# Side-chain replacements in a minibinder against a DUF3562 protein

The target was a DUF3562 domain-containing protein from Paraburkholderia.

Target sequence: MPQVDAEQIVHSIAEETHTPEETVARIYADALAEYRIDARIQDYLPLFAARKVRATLRQNSAKPG

Starting binder: GPMTAEERETYAHVAALGPASLRDFLASFEREFRESKGTPELRRLLRRMQELERQMQELAKDPRPTEAQKARFARLMLQLVDAGKEFLHIVRNQ

This is the structural model for those sequences.
């Protein structure tokens, strides 16, 4: 399995959503900070953060009209 | 259809952590529920999370999953993340 890290997640989302990497990185960092948590769910924190980033960007995309 | 990028990333992450890690993840919510007011809404969320885990653990028994099985596993995990997010939100605001 390839090793997945924050840079890979940010790059993947940026490409998927046609959003600048800098913008995605900022939202991802904010999402990580929001989910400050006990040690038991920390291994899953990237999934929570990535899910929130995608949801946030879908909301922005759905509102332009 | 084919796995989305989100599904592929999700599968890779959870598969690397393994079934015991997933069980520990669920156990943390079970503990938080016991320490909470135990409202009907939290109980409903916990039962949903437990059923999602059960299905994921059943899929994880196959040592050579098909792409369709990987996609199903990933979709279940995304639902579990969504339920977990809601659970934590409610607990924070009790």

All structures and binding outcomes here are predictions from modeled interfaces, not measurements.

1. The first candidate carried V81I in binder helix 4, where Val81 lay against target Leu47, Phe48 and Arg51. Predicted affinity was essentially unchanged, and the starting design remained the reference. Isoleucine met the same residues, so its extra carbon apparently added little.

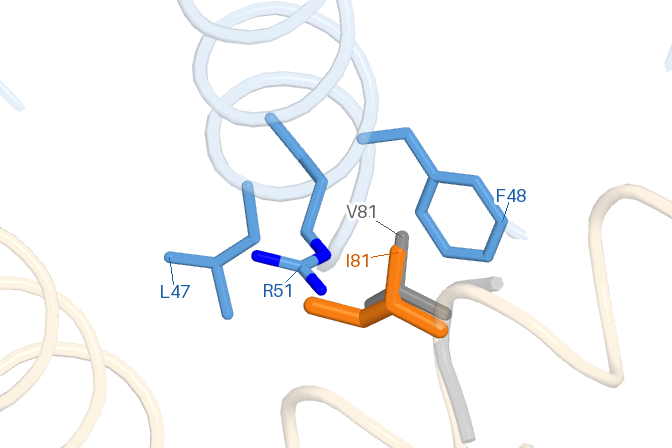
V81I beside target Leu47, Phe48 and Arg51, with the old side chain gray, the new one orange and target residues blue. Here and below, any dashes link polar atoms that lie close in one sampled model; only those that persist from model to model count as bonds in the text.

2. Next came H13N, V14I and S21A. Binder His13 hydrogen-bonded to the target's Asp43 backbone and touched Pro46 and Leu47, while binder Val14 contacted target Tyr44 and Ser21 hydrogen-bonded to it. The candidate ranked far worse and could not be placed reliably. Alanine lacks serine's hydroxyl, one possible cause among three simultaneous changes.

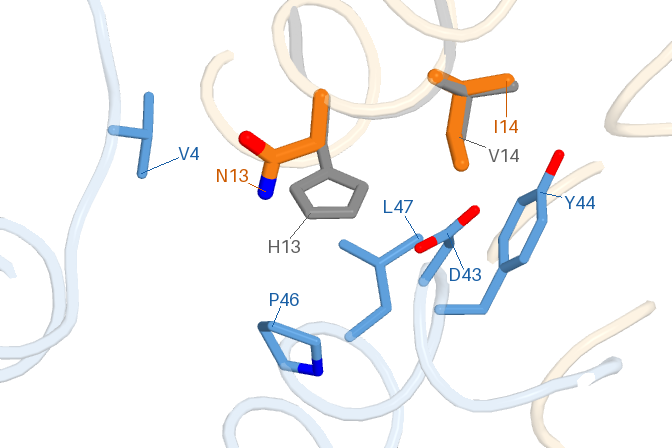
H13N and V14I overlaid on the reference pose, near target Asp43, Tyr44 and Leu47.

3. E6L and S21L replaced binder Glu6, salt-bridged to target Arg51 and resting against Arg54, and Ser21, the partner of target Tyr44. Predicted affinity decreased sharply, and no dependable complex emerged. Leucine can form neither polar interaction, which may explain the loss.

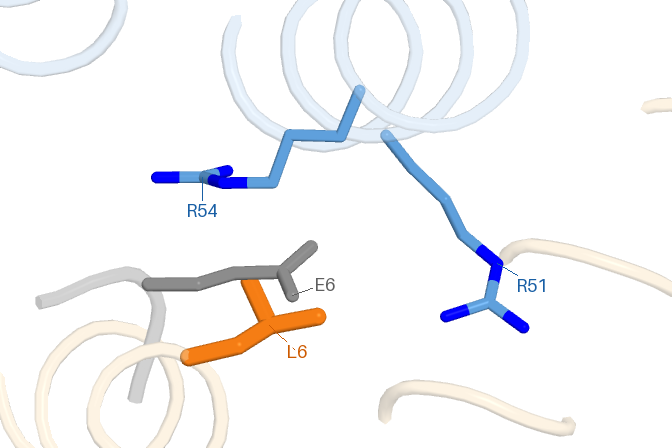
E6L beside target Arg51 and Arg54.

4. H13N was combined with G84A and V91E in helix 4. Binder His13 contacted target Asp43, Pro46 and Leu47, Gly84 grazed target Phe48, and Val91 had no steady partner. This candidate outperformed the reference in silico and replaced it. In a shifted pose, Asn13 only brushed target Val4 and Ile9, Ala84 settled against target Phe48, and Glu91 formed a salt bridge with target Arg40 despite nearby Asp38. Added packing and charge pairing may both have helped, but neither was isolated.

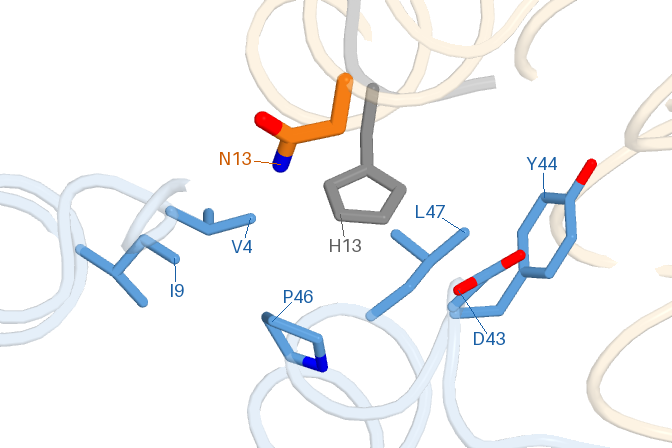
H13N among target Val4, Ile9, Asp43, Pro46 and Leu47.

5. The replacements E9K, L22A and F87W followed. Binder Glu9 paired with target Arg54, the Leu22 backbone hydrogen-bonded to target Tyr44, and Phe87 skimmed target Arg40. Together they were predicted to diminish binding greatly, leaving the pose uncertain. Lysine facing Arg54 would turn attraction into repulsion, a plausible contributor.

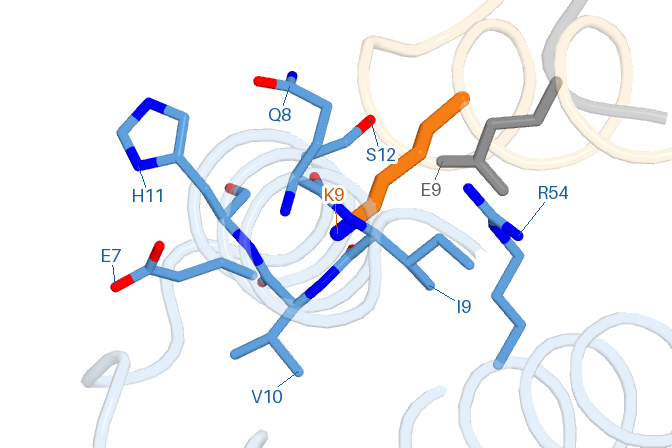
E9K overlaid on the reference pose, near target Ser12 and Arg54.

6. Another candidate combined A5Q, F25Y and D82Y. Binder Ala5 lightly touched target Ser12, Glu16 and Arg54; Phe25, in helix 2, nestled against target Ile41, Tyr44 and Phe48; and Asp82 paired with target Arg51. It ranked much worse, with no trustworthy pose. Losing a salt bridge and pushing a hydroxyl into a hydrophobic patch could each have been costly.

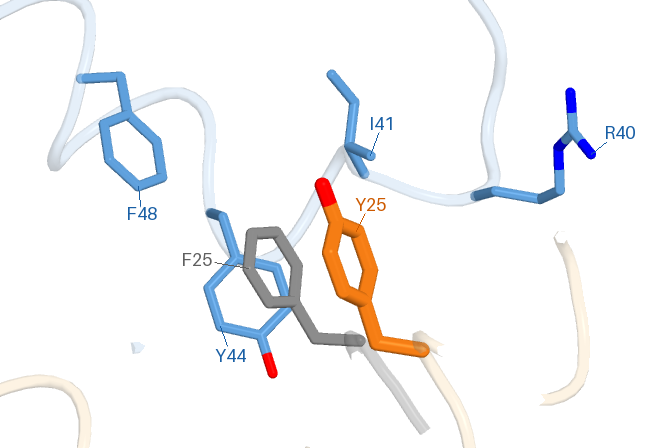
F25Y beside target Arg40, Ile41, Tyr44 and Phe48.

7. E9G and F25W altered the binder's salt bridge to target Arg54 and its ring against target Ile41, Tyr44 and Phe48. A large decrease in predicted affinity followed. Gly9 made no lasting contact. Trp25 hydrogen-bonded to the target's Arg40 backbone but left Ile41, and binder Ser21 lost its bond to target Tyr44. The larger ring may have disturbed its neighbors, while glycine also tends to destabilize helices.

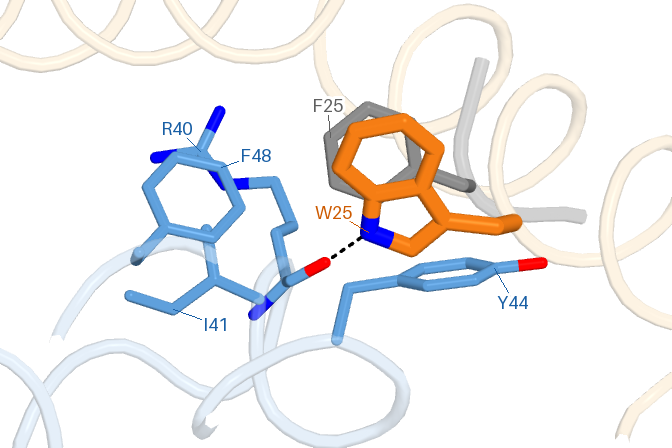
F25W beside target Arg40, Ile41, Tyr44 and Phe48.

8. E6R, V14I and F29M changed binder Glu6, which met target Arg51 and Arg54; Val14, against target Tyr44; and Phe29, against target Arg40 and Ile41. The candidate underperformed severely in silico and had no well-defined placement. A third arginine beside the target's two probably repelled them, though the other replacements may have contributed.

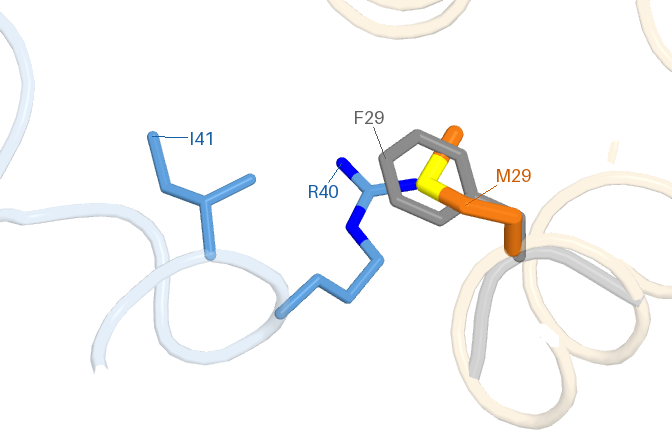
F29M overlaid on the reference pose, near target Arg40 and Ile41.

9. F29E and L88N put polar groups in place of binder Phe29, which covered target Arg40 and Ile41, and Leu88, which also touched Ile41. Predicted affinity decreased steeply, and the binding mode was unresolved. This target loop seems to need hydrophobic cover around Ile41.

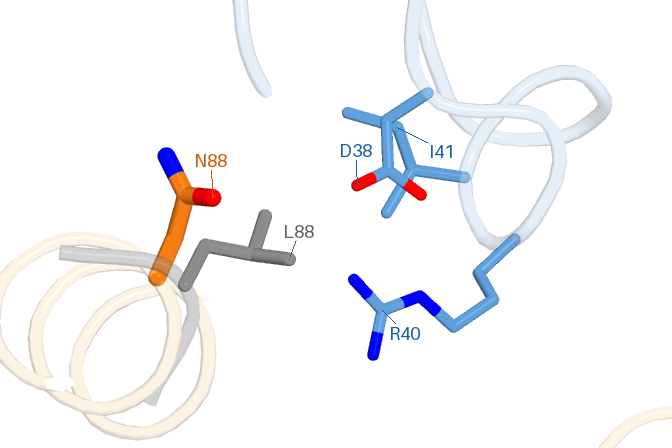
L88N overlaid on the reference pose, near target Asp38, Arg40 and Ile41.

10. E6Y, S28E and M77W came together. Binder Glu6 engaged target Arg51 and Arg54, Ser28 adjoined target Arg40, and Met77 lay on target Tyr44 and Leu47. The set ranked far worse and yielded no credible complex. Tyrosine gave up the negative charge, and tryptophan may have been too bulky.

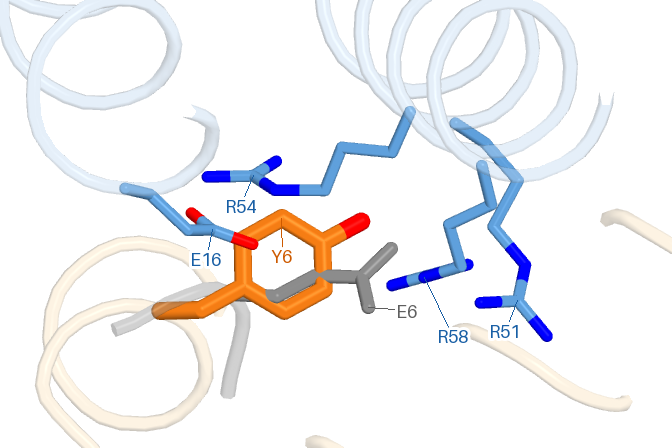
E6Y overlaid on the reference pose, near target Glu16, Arg51, Arg54 and Arg58.

11. K85Q and E91M, both in helix 4, replaced binder Lys85, which leaned on target Tyr35, and Glu91, paired with target Arg40 near Asp38. Predicted affinity increased, making this the new reference. Gln85 contacted target Tyr35 and Phe48, hydrogen-bonding to the former and to the latter's backbone, while Met91 found no steady partner. Glutamine's amide, which both donates and accepts hydrogen bonds, was the likelier source of the gain.

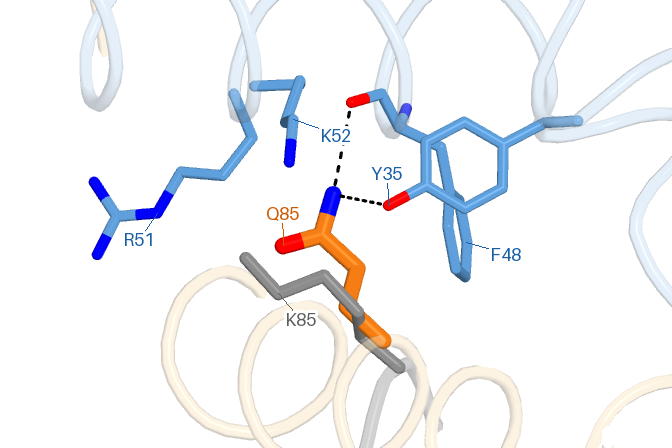
K85Q beside target Tyr35, Phe48, Arg51 and Lys52.

12. L17A, L78A and V81L changed binder Leu17, against target Asp43 and Tyr44; Leu78, against target Arg51; and Val81, against target Leu47, Phe48 and Arg51. They were predicted to diminish binding substantially. Leu81 kept its partners, but both alanines scarcely reached theirs, and binder Ser21 and Gln85 lost hydrogen bonds. Shortening the leucines probably loosened the fit.

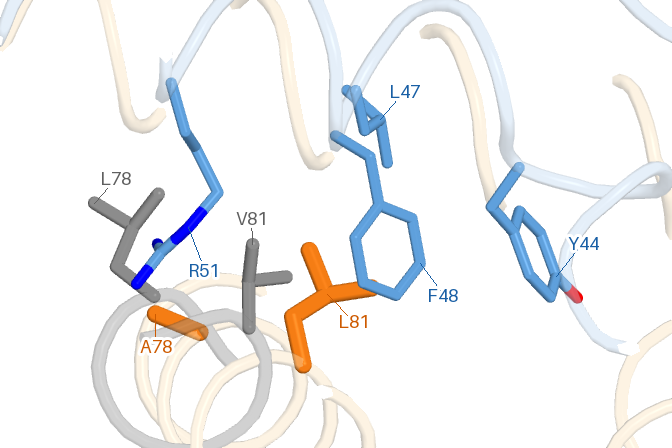
V81L and L78A beside target Tyr44, Leu47, Phe48 and Arg51.

13. L17S and L78F revisited the binder leucines lying against target Asp43 and Tyr44 and against target Arg51, respectively. The pair underperformed in silico by a wide margin. Phe78 still met Arg51, but Ser17 made only glancing contact. As with alanine, a short side chain at position 17 seemed to leave Tyr44 poorly covered.

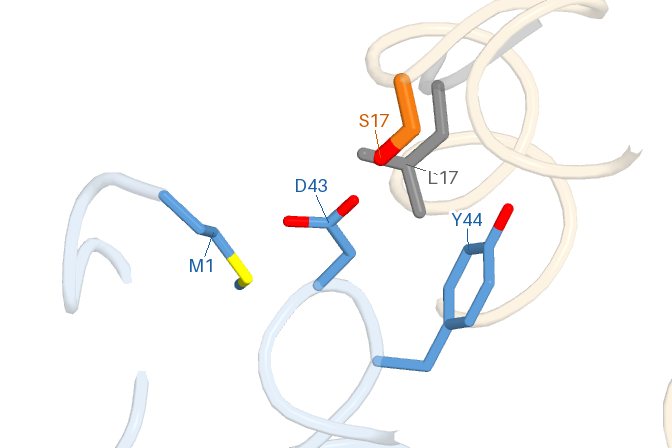
L17S beside target Met1, Asp43 and Tyr44.

14. F25M and R92H replaced the binder ring against target Ile41, Tyr44 and Phe48, and Arg92, which bonded to both the carboxylate and backbone of target Glu34. This candidate ranked worse. Met25 retained those neighbors, whereas the shorter, mostly neutral His92 made no stable contact. The lost salt bridge may have mattered, although methionine could also fit less snugly.

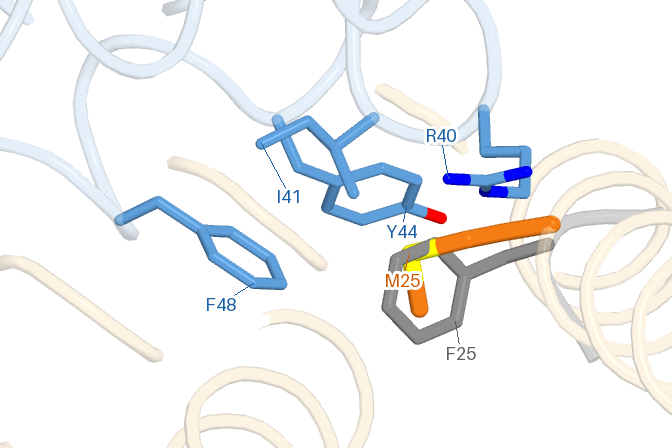
F25M beside target Arg40, Ile41, Tyr44 and Phe48.

15. A5V and F25L altered binder Ala5, which grazed target Glu16, and again Phe25, against target Ile41, Tyr44 and Phe48. Predicted affinity decreased. Val5 stayed peripheral, while Leu25 no longer reached Phe48 and binder Phe29 lost target Ile41. Phenylalanine appeared to match this patch best in size and character, though it was never replaced alone.

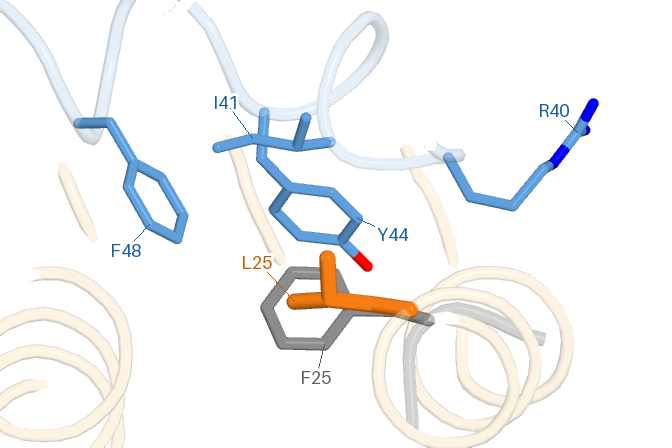
F25L beside target Arg40, Ile41, Tyr44 and Phe48.

16. S28N, L78Y and R92K changed binder Ser28, Leu78 and Arg92, the partners of target Arg40, Arg51 and Glu34, respectively. The candidate ranked much worse. Asn28 gained a hydrogen bond to the Arg40 backbone and Tyr78 stayed against Arg51, but Lys92 hardly reached Glu34, and binder Glu9 lost target Arg54. The lost charge pairs probably outweighed the added bonding.

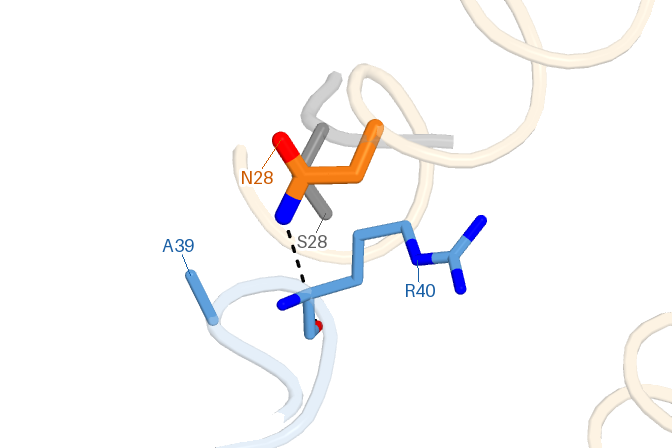
S28N beside target Ala39 and Arg40.

17. L22F and Q85Y replaced binder Leu22, whose backbone bonded to target Tyr44, and Gln85, bonded to target Tyr35 and the Phe48 backbone. These replacements were predicted to diminish binding. Phe22 only brushed Tyr44, and Tyr85 touched Tyr35 without either hydrogen bond. The aromatic rings apparently did not compensate for the lost polar contacts.

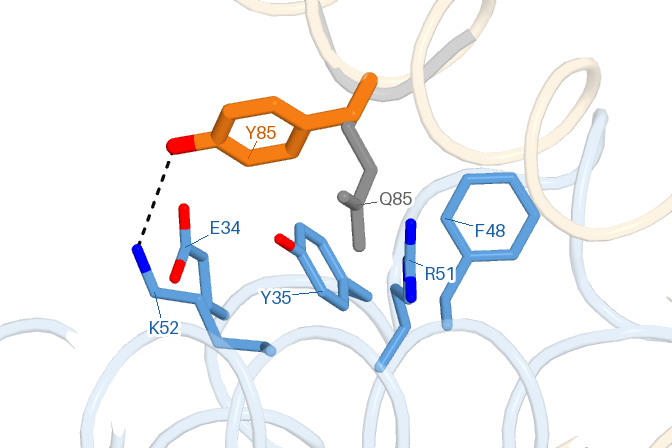
Q85Y beside target Glu34, Tyr35, Phe48, Arg51 and Lys52.

18. M91E alone restored glutamate where binder Met91 had no steady target contact. It was predicted to boost binding and became the reference. Glu91 again formed a salt bridge with target Arg40, an attraction that evidently outweighed repulsion from target Asp38. This candidate differed from the fourth only by K85Q, so the ranking also supported glutamine at position 85 in its own right.

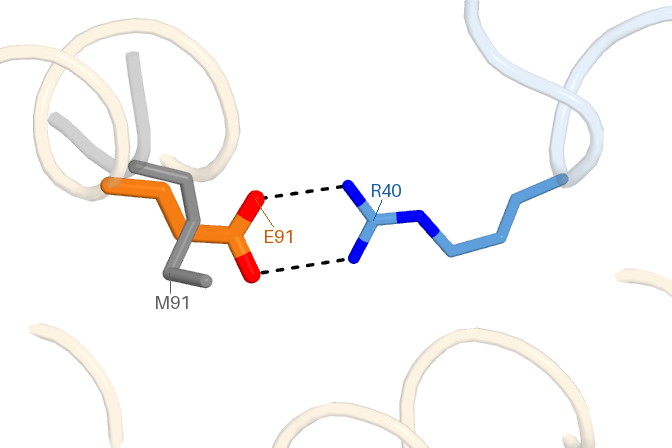
M91E beside target Arg40.

The best design carried H13N, G84A, K85Q and V91E. It ranked far better than the start, and its interface was modeled with confidence.

Final binder: GPMTAEERETYANVAALGPASLRDFLASFEREFRESKGTPELRRLLRRMQELERQMQELAKDPRPTEAQKARFARLMLQLVDAAQEFLHIERNQ

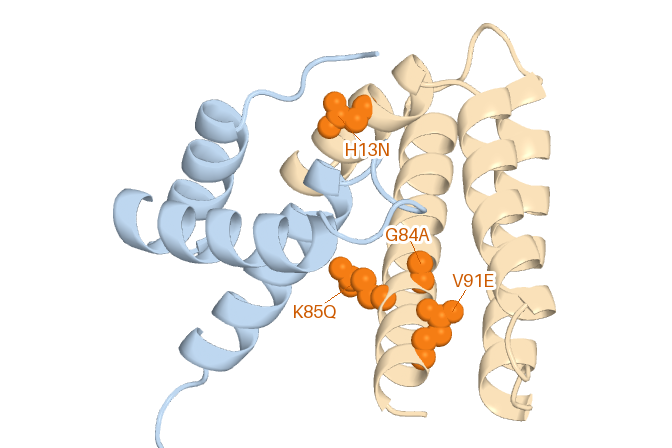
The final complex, with the target pale blue, the binder pale orange and side chains differing from the start as orange spheres.

Against this target, the predictions favored close hydrophobic cover for Ile41, Tyr44, Leu47 and Phe48. The binder supplied it through Phe25, Phe29, Val14, Leu17, Met77, Ala84, Leu88 and valine or isoleucine at position 81. They also favored the hydrogen bonds to target Tyr44 from binder Ser21 and the Leu22 backbone, and an amide at binder position 85 for target Tyr35 and the Phe48 backbone.

Around this patch, the predictions favored complementary charges: binder Glu6, Glu9 and Asp82 for target Arg51 and Arg54, binder Glu91 for target Arg40, and binder Arg92 for target Glu34. They disfavored removing or reversing those charges, shortening Leu17, replacing Phe25, making positions 29 and 88 polar, and putting aromatic rings in place of Leu78 or Gln85. Support was most direct for Gln85 and Glu91, since the other preferences came mainly from replacements made in groups.